# Substitutions in a nanobody against a YCII-related domain-containing protein

The target is a YCII-related domain-containing protein from unclassified Chloroflexota.

Target sequence: MTDELPPGVAIETIFVVEATYGPDAAERRRPVRAEHLARIARLRDEGIVLEAGGYLDFSTALMLVRAPDADAALALFADDVYLRTGVWTELRARPLGRVVRG

Starting nanobody, numbered sequentially along the chain: QVQLVESGGALVQPGGSLRLSCAASGFTFPLLLYRWYRQAPGKEREWVAGMSRRGGRTSYEDSVKGRFTISRDDARNTVYLQMNSLKPEDTAVYYCNVLRREFYWGQGTQVTVSS

Structure prediction before any mutation:
Amino acid sequence: MTDELPPGVAIETIFVVEATYGPDAAERRRPVRAEHLARIARLRDEGIVLEAGGYLDFSTALMLVRAPDADAALALFADDVYLRTGVWTELRARPLGRVVRG
Amino acid sequence: QVQLVESGGALVQPGGSLRLSCAASGFTFPLLLYRWYRQAPGKEREWVAGMSRRGGRTSYEDSVKGRFTISRDDARNTVYLQMNSLKPEDTAVYYCNVLRREFYWGQGTQVTVSS
């Protein structure tokens, strides 16, 4: 059995959630970072978050997520402690066609 | 078409209390996220309080913890900030901020705490 068969390429619709870091985010996240990262880890274990990371210049964080629509993807991260405490100031979600092997 | 309007800002003495309101038109509560920010003269806008949609989870900036309370009334589509034990350093324009599909900001209401 092989997992790499052309033309077995498929497109999976997922969502890119983009969060904007606020001013002094490196300092401001310190008291809540453990909670945030634990939540990200849990969502990865559940297969909901495929990838998550922040640009090292503290501009933006990106989360690639499985969700039924953009509103569900937003709701997933609207509940994050980083948004509630203003470590992130903005949040948006856009659909992405993820190239996968079928 | 959609609008946030803050009210309740006033001049008060140190130790006083105010309740700010943020009336949301064109929205139906509950929304995803509710926050209050403030901006003092010559300073950047800073986060003050936040409340998530579910569970009533709230968080506060350290200098206001125990003095300020964020709440909402879903029937009135209104977010509140109860401010007690006000100090001169609380003087600022206060802004309501909410998330539905996008973030929306109000125009602000002035709070002045001076003896």

Every structure and binding outcome here is a computer prediction, not a measurement.

Step 1. We begin with R35G, R57P and R100L in the nanobody. R35, in CDR1, hydrogen bonds to the backbone of the target's L83, W88 and T89. R57, in CDR2, lies against target R84, and R100, in CDR3, grazes target L74. The variant ranks far lower than the starting design, which remains the current lead. No reliable binding pose emerges. Losing the backbone hydrogen bonds is a plausible cause, but we cannot separate the three substitutions.

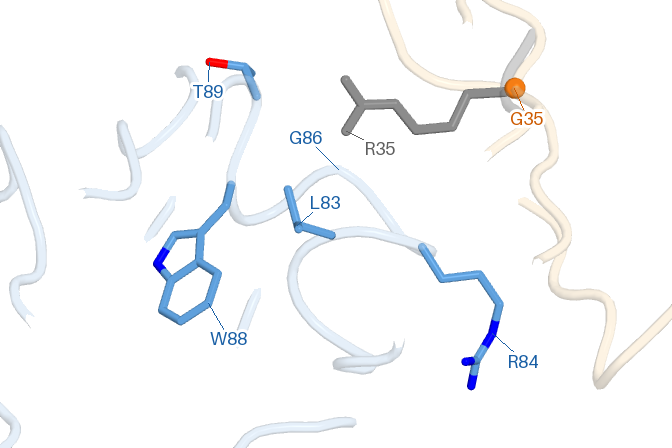
R35G laid onto the earlier pose, with the old side chain gray, the new residue orange and target L83, R84, G86, W88 and T89 blue. Only one of the repeated predictions is pictured each time, with dashes for its possible hydrogen bonds; the discussion ignores those that don't recur across predictions.

Step 2. R101G removes a CDR3 arginine that rests against the target's D71 and forms a salt bridge with it. Predicted binding is far weaker, and the nanobody's placement becomes uncertain. Glycine offers neither charge nor side-chain packing, and this sequence apparently has nothing to make up for the loss.

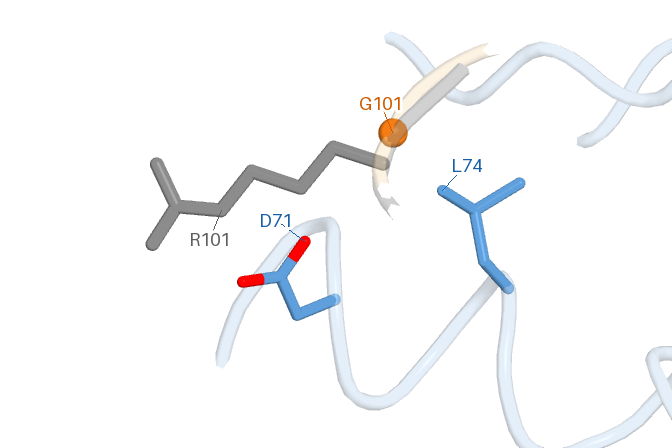
R101G beside target D71 and L74.

Step 3. R57K changes the CDR2 arginine that presses against the target's R84, where two positive charges sit close together. This design ranks higher and becomes the current lead. K57 still lies against R84, but the close approach of like charges is gone. Lysine is also positive, so the likely benefit is geometric: its smaller charged group can keep its distance while its hydrocarbon stem preserves the packing.

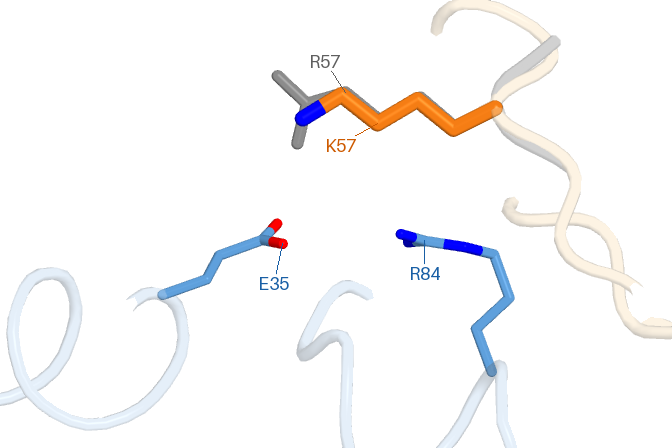
R57K with target E35 and R84.

Step 4. With K57 carried forward, we come to L32I, G50Y and S59Q. L32, in CDR1, sits on a target helix at L74, A75 and A78. In CDR2, G50 just brushes target R84, while S59 touches it and hydrogen bonds to it. The combination ranks far worse and yields no trustworthy complex. Tyrosine may be too large for the space at position 50, although either of the other substitutions could contribute.

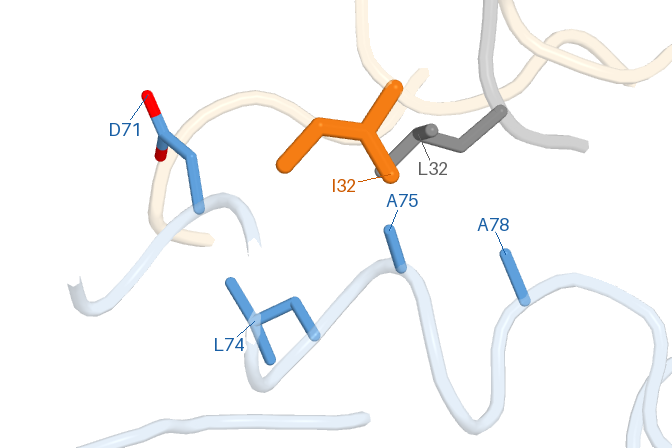
L32I with target D71, L74, A75 and A78.

Step 5. F103L replaces the CDR3 phenylalanine that lies against E90 and L91, on a strand of the target. It ranks far below the current lead. With the pose in doubt, we have no new contacts to inspect. Leucine is still hydrophobic, but its shorter, branched side chain may fit this stretch of strand poorly.

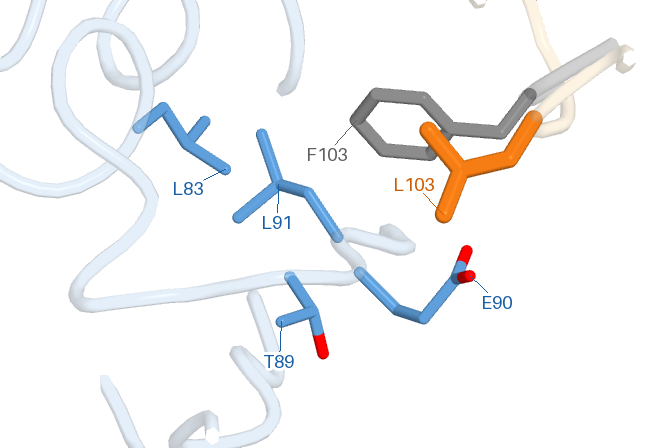
F103L laid onto the earlier pose, with target L83, T89, E90 and L91.

Step 6. Next come L32T, G50R and T58S. The nanobody's L32 covers target L74, A75 and A78, while its G50 and T58 make only glancing contact with target R84. Predicted binding is much weaker, with no dependable pose. Threonine would offer less hydrophobic surface to the helix, and arginine would bring bulk and positive charge toward R84. Either could matter, and this step isolates neither.

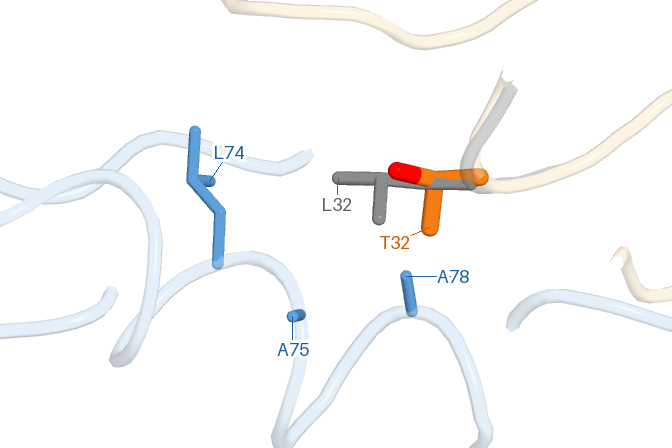
L32T laid onto the earlier pose, with target L74, A75 and A78.

Step 7. R35P, S59D and R101S alter a polar contact in each CDR. R35 bonds to the target backbone at L83, W88 and T89, S59 hydrogen bonds to target R84, and R101 pairs with target D71. The result ranks far lower and cannot be placed with confidence. Giving up both arginines probably costs a great deal, and proline may distort the nanobody's backbone. The effect of S59D alone cannot be read from this.

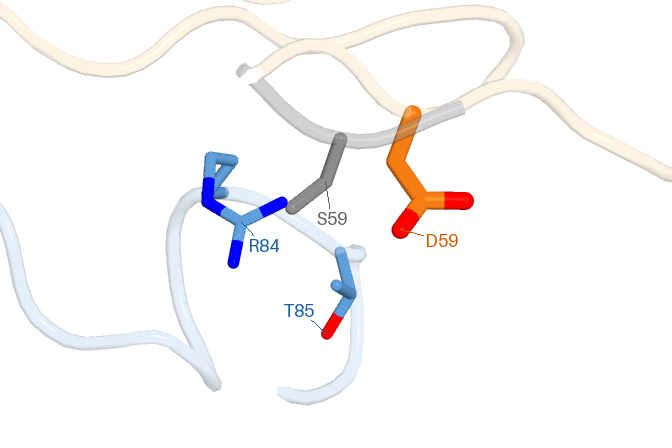
S59D beside target R84 and T85.

Step 8. F103Y adds a hydroxyl to the nanobody ring that contacts the target's E90 and L91. This ranks far worse than the current lead, and the complex is poorly defined. Perhaps the hydroxyl lacks room or a suitable partner. Taken with leucine, tyrosine suggests that the position is sensitive to both shape and polarity.

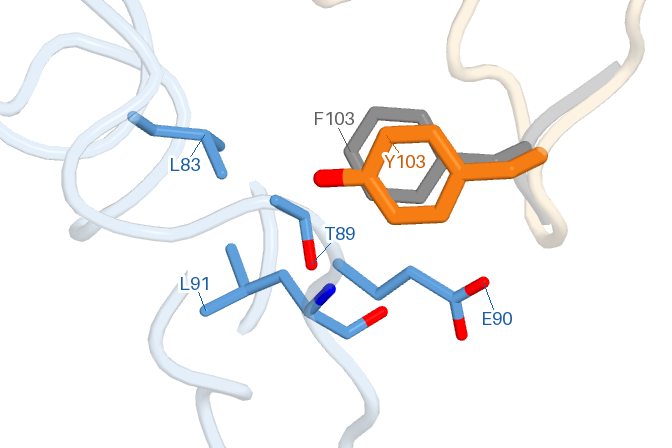
F103Y with target L83, T89, E90 and L91.

Step 9. E102K reverses the charge of a CDR3 residue that has no consistent contact with the target. Predicted binding comes out far weaker. The lysine has no lasting target contact either, so the contacts do not explain the result. One possibility is that another positive charge beside the nanobody's R100 and R101 unsettles the loop.

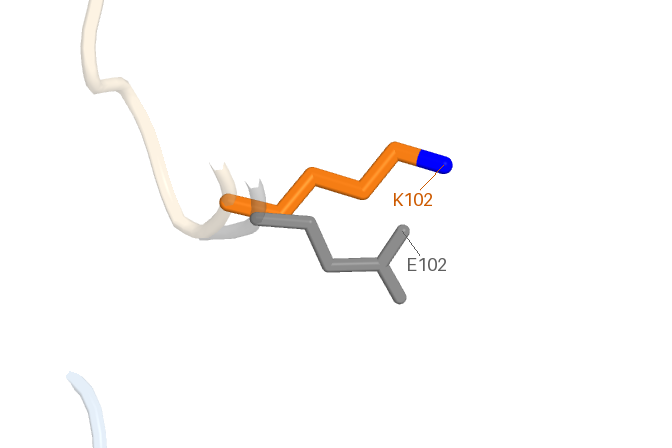
E102K, with no target residue close enough to be drawn.

Step 10. R101G returns, now in the design carrying K57, where R101 still forms its salt bridge with target D71. The variant ranks far lower, again without a reliable pose. Lysine at position 57 evidently does not compensate for removing this arginine.

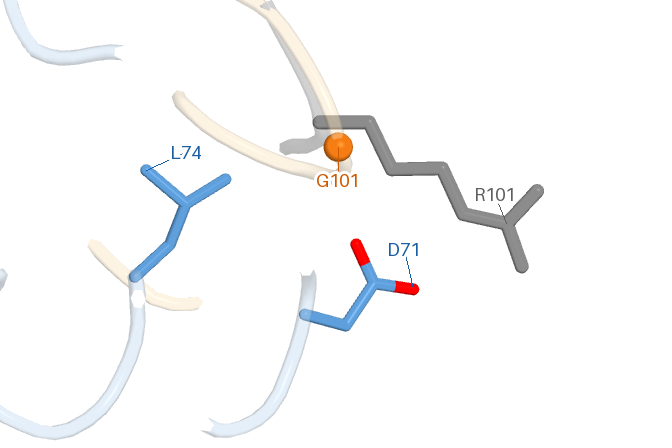
R101G near target D71 and L74.

Step 11. R35T changes only the nanobody arginine that hydrogen bonds to the main chain of target L83, W88 and T89. It ranks much worse, and no convincing complex is predicted. Arginine is long and can donate hydrogen bonds in several directions at once. Threonine is polar too, but is probably too short to span those backbone groups.

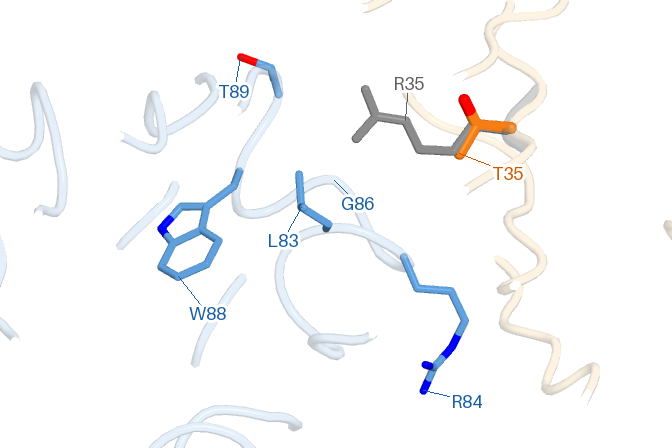
R35T laid onto the earlier pose, with target L83, R84, G86, W88 and T89.

Step 12. R35G, on its own this time, removes that same side chain from its place against the target backbone. Predicted binding is far weaker, and the binding geometry is unresolved. So this part of step 1 is damaging by itself in the current lead. Together with threonine, it supports the view that the nanobody's R35 is an anchor.

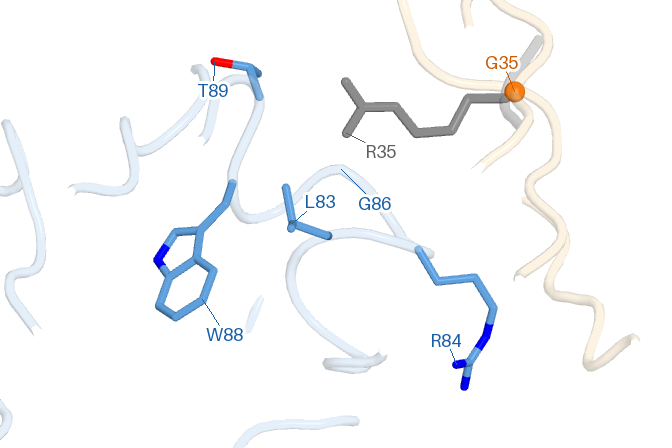
R35G laid onto the earlier pose, with target L83, R84, G86, W88 and T89.

Step 13. G50L puts a hydrophobic side chain on the CDR2 glycine that only skims target R84. The design ranks far lower and has no well-defined pose. Position 50 is now isolated, and crowding seems a reasonable explanation: leucine may intrude on space needed by R84 or by neighbouring nanobody residues.

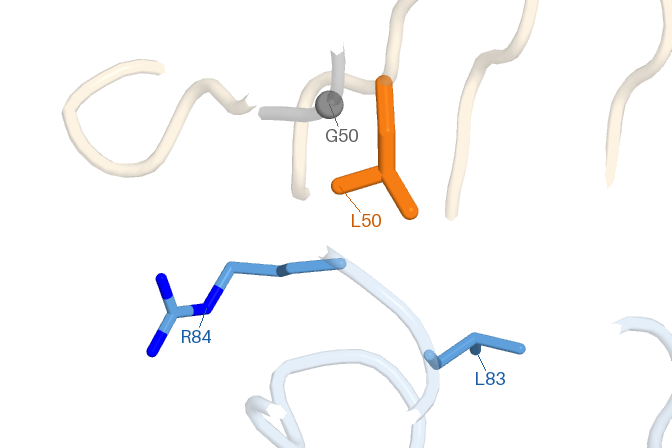
G50L beside target L83 and R84.

Step 14. G50A adds just a methyl group to the same glycine next to target R84. It too ranks far worse, leaving the placement uncertain. The position appears to need either empty space or a backbone shape that glycine adopts easily. A residue can hardly touch the target and still be difficult to replace.

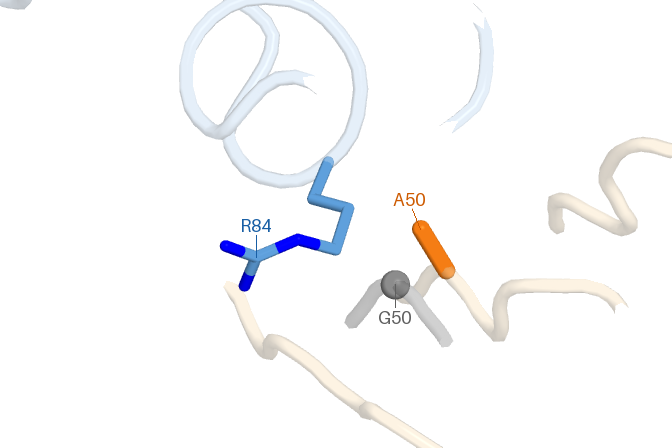
G50A beside target R84.

Step 15. Now we have F29S, G55D and R101G. Neither F29 in CDR1 nor G55 in CDR2 keeps a contact with the target, while R101 pairs with target D71. This combination ranks better, and all three substitutions pass into the current lead. S29 makes no steady contact, G101 lightly touches target D71 and L74, and D55 sits near target D79, a seemingly unfavorable meeting of negative charges. Elsewhere, the nanobody's R54 now rests on D79, though it also approaches the positive target R39, and its F103 loses contact with target L91. Since R101G alone ranks far lower, F29S, G55D or both seem to change what the interface needs, perhaps by bringing R54 into play. We cannot say which deserves the credit.

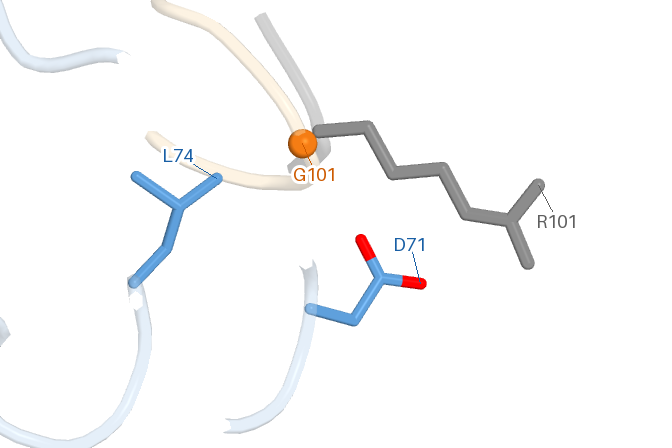
R101G with target D71 and L74.

Step 16. S59D replaces the CDR2 serine that touches and hydrogen bonds to target R84. The ranking is essentially unchanged, so the current lead keeps serine. D59 forms a salt bridge with R84 and contacts target T85. This looks like an even trade between polar interactions, possibly because the new charge pair must pay for shedding water.

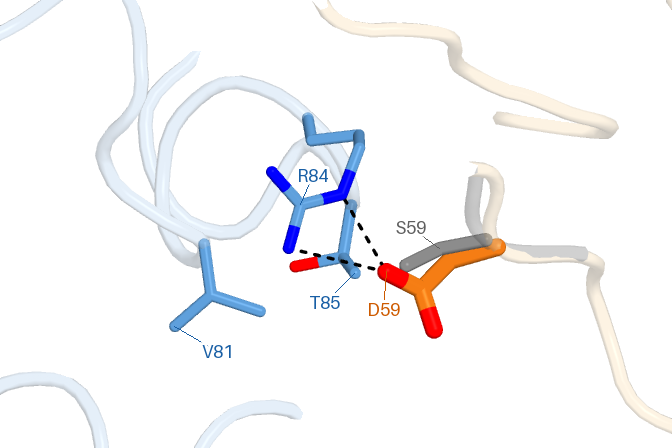
S59D with target V81, R84 and T85.

Step 17. F103M replaces the CDR3 phenylalanine, which in the current lead lies against target L83 and E90. Predicted binding is stronger, and this becomes the current lead. M103 contacts E90 and regains target L91 in place of L83. Other nanobody residues adjust as well: S52 meets target D79, the G101 backbone hydrogen bonds to target D71, and W105 hydrogen bonds to E90, while L33 loses contact with target R84. Flexible, unbranched methionine may let the surrounding surfaces settle together. Remember, though, that leucine and tyrosine are tested in an earlier sequence, so the comparison is imperfect.

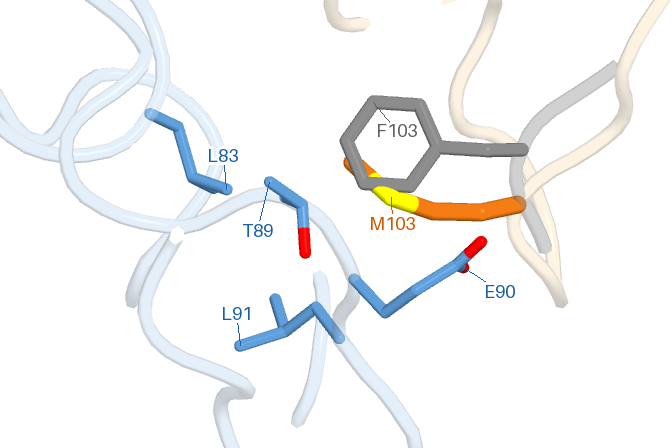
F103M with target L83, T89, E90 and L91.

Step 18. Consider R54A, K57R and G101R. In the current lead, R54 forms a salt bridge with target D79, K57 lies against target R84, and the G101 backbone bonds to target D71. The variant ranks far lower, with no credible pose. Alanine cannot keep the salt bridge, R57 may bring back the repulsion with R84, and R101 may no longer suit the adjusted loop. Their separate effects are unknown.

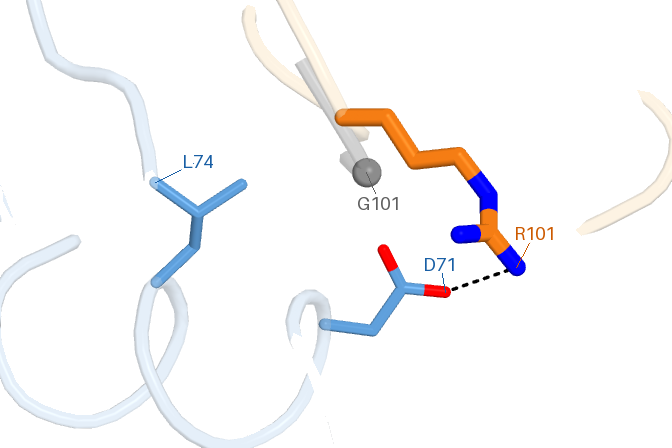
G101R beside target D71 and L74.

Step 19. L32P, S52G and K57R change nanobody residues that rest on the target: L32 on A75 and A78, S52 on D79, and K57 on R84. Predicted binding is much weaker, and the current lead stands. The complex is too uncertain to interpret. Proline may reshape CDR1, glycine gives up the serine's packing, and arginine may restore the charge conflict, but no single cause is established.

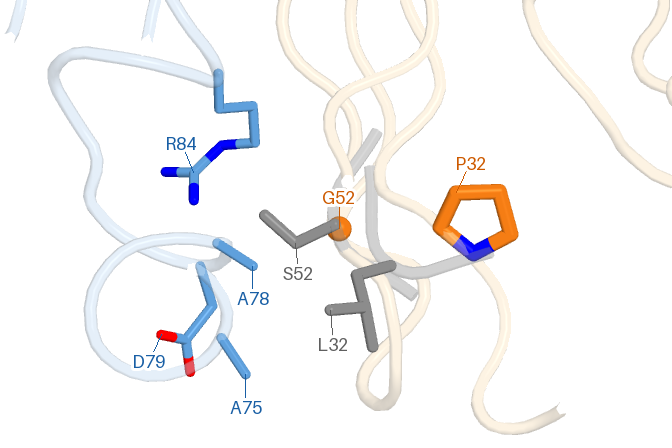
L32P and S52G laid onto the earlier pose, with target A75, A78, D79 and R84.

The best design overall comes from step 17 and carries F29S, G55D, R57K, R101G and F103M. It ranks far higher than the starting nanobody, and its interface is predicted with confidence.

Final sequence: QVQLVESGGALVQPGGSLRLSCAASGFTSPLLLYRWYRQAPGKEREWVAGMSRRDGKTSYEDSVKGRFTISRDDARNTVYLQMNSLKPEDTAVYYCNVLRGEMYWGQGTQVTVSS

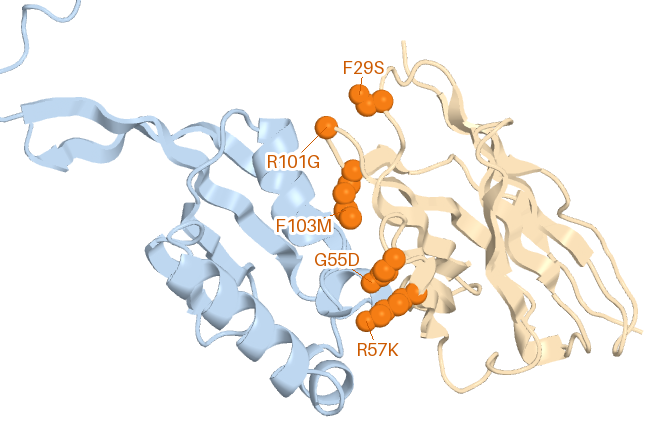
The whole final complex, with the target pale blue, the nanobody pale orange and the side chains that differ from the start as orange spheres.

So what does this target want from a binder? The predictions favor arginine at nanobody position 35, reaching the backbone of target L83, W88 and T89. Hydrophobic packing accompanies it: the nanobody's L32 and L99 cover the target helix at L74, A75 and A78, its L33 meets target L83, and its framework W47 lies across target R84, T85 and G86. Support for these hydrophobic residues comes mainly from modelled contacts, since none is changed alone.

Around target R84, the predictions favor a nanobody with glycine at 50, lysine over arginine at 57, and a polar partner at 59, where serine and aspartate do about equally well. Target D79 is met by the nanobody's S52 and positively charged R54. Along target E90 and L91, flexible methionine is favored at 103, with the nanobody's W105 hydrogen bonding to E90. Target D71 has a partner in every lead, initially the nanobody's R101 and ultimately its R100 and the backbone of G101.

The predictions argue against shortening the nanobody's R35, adding a side chain at 50, reversing the charge at 102, or placing leucine or tyrosine at 103. They favor glycine at 101 only in the designs that also carry S29 and D55, so that substitution should be judged together with the sequence around it.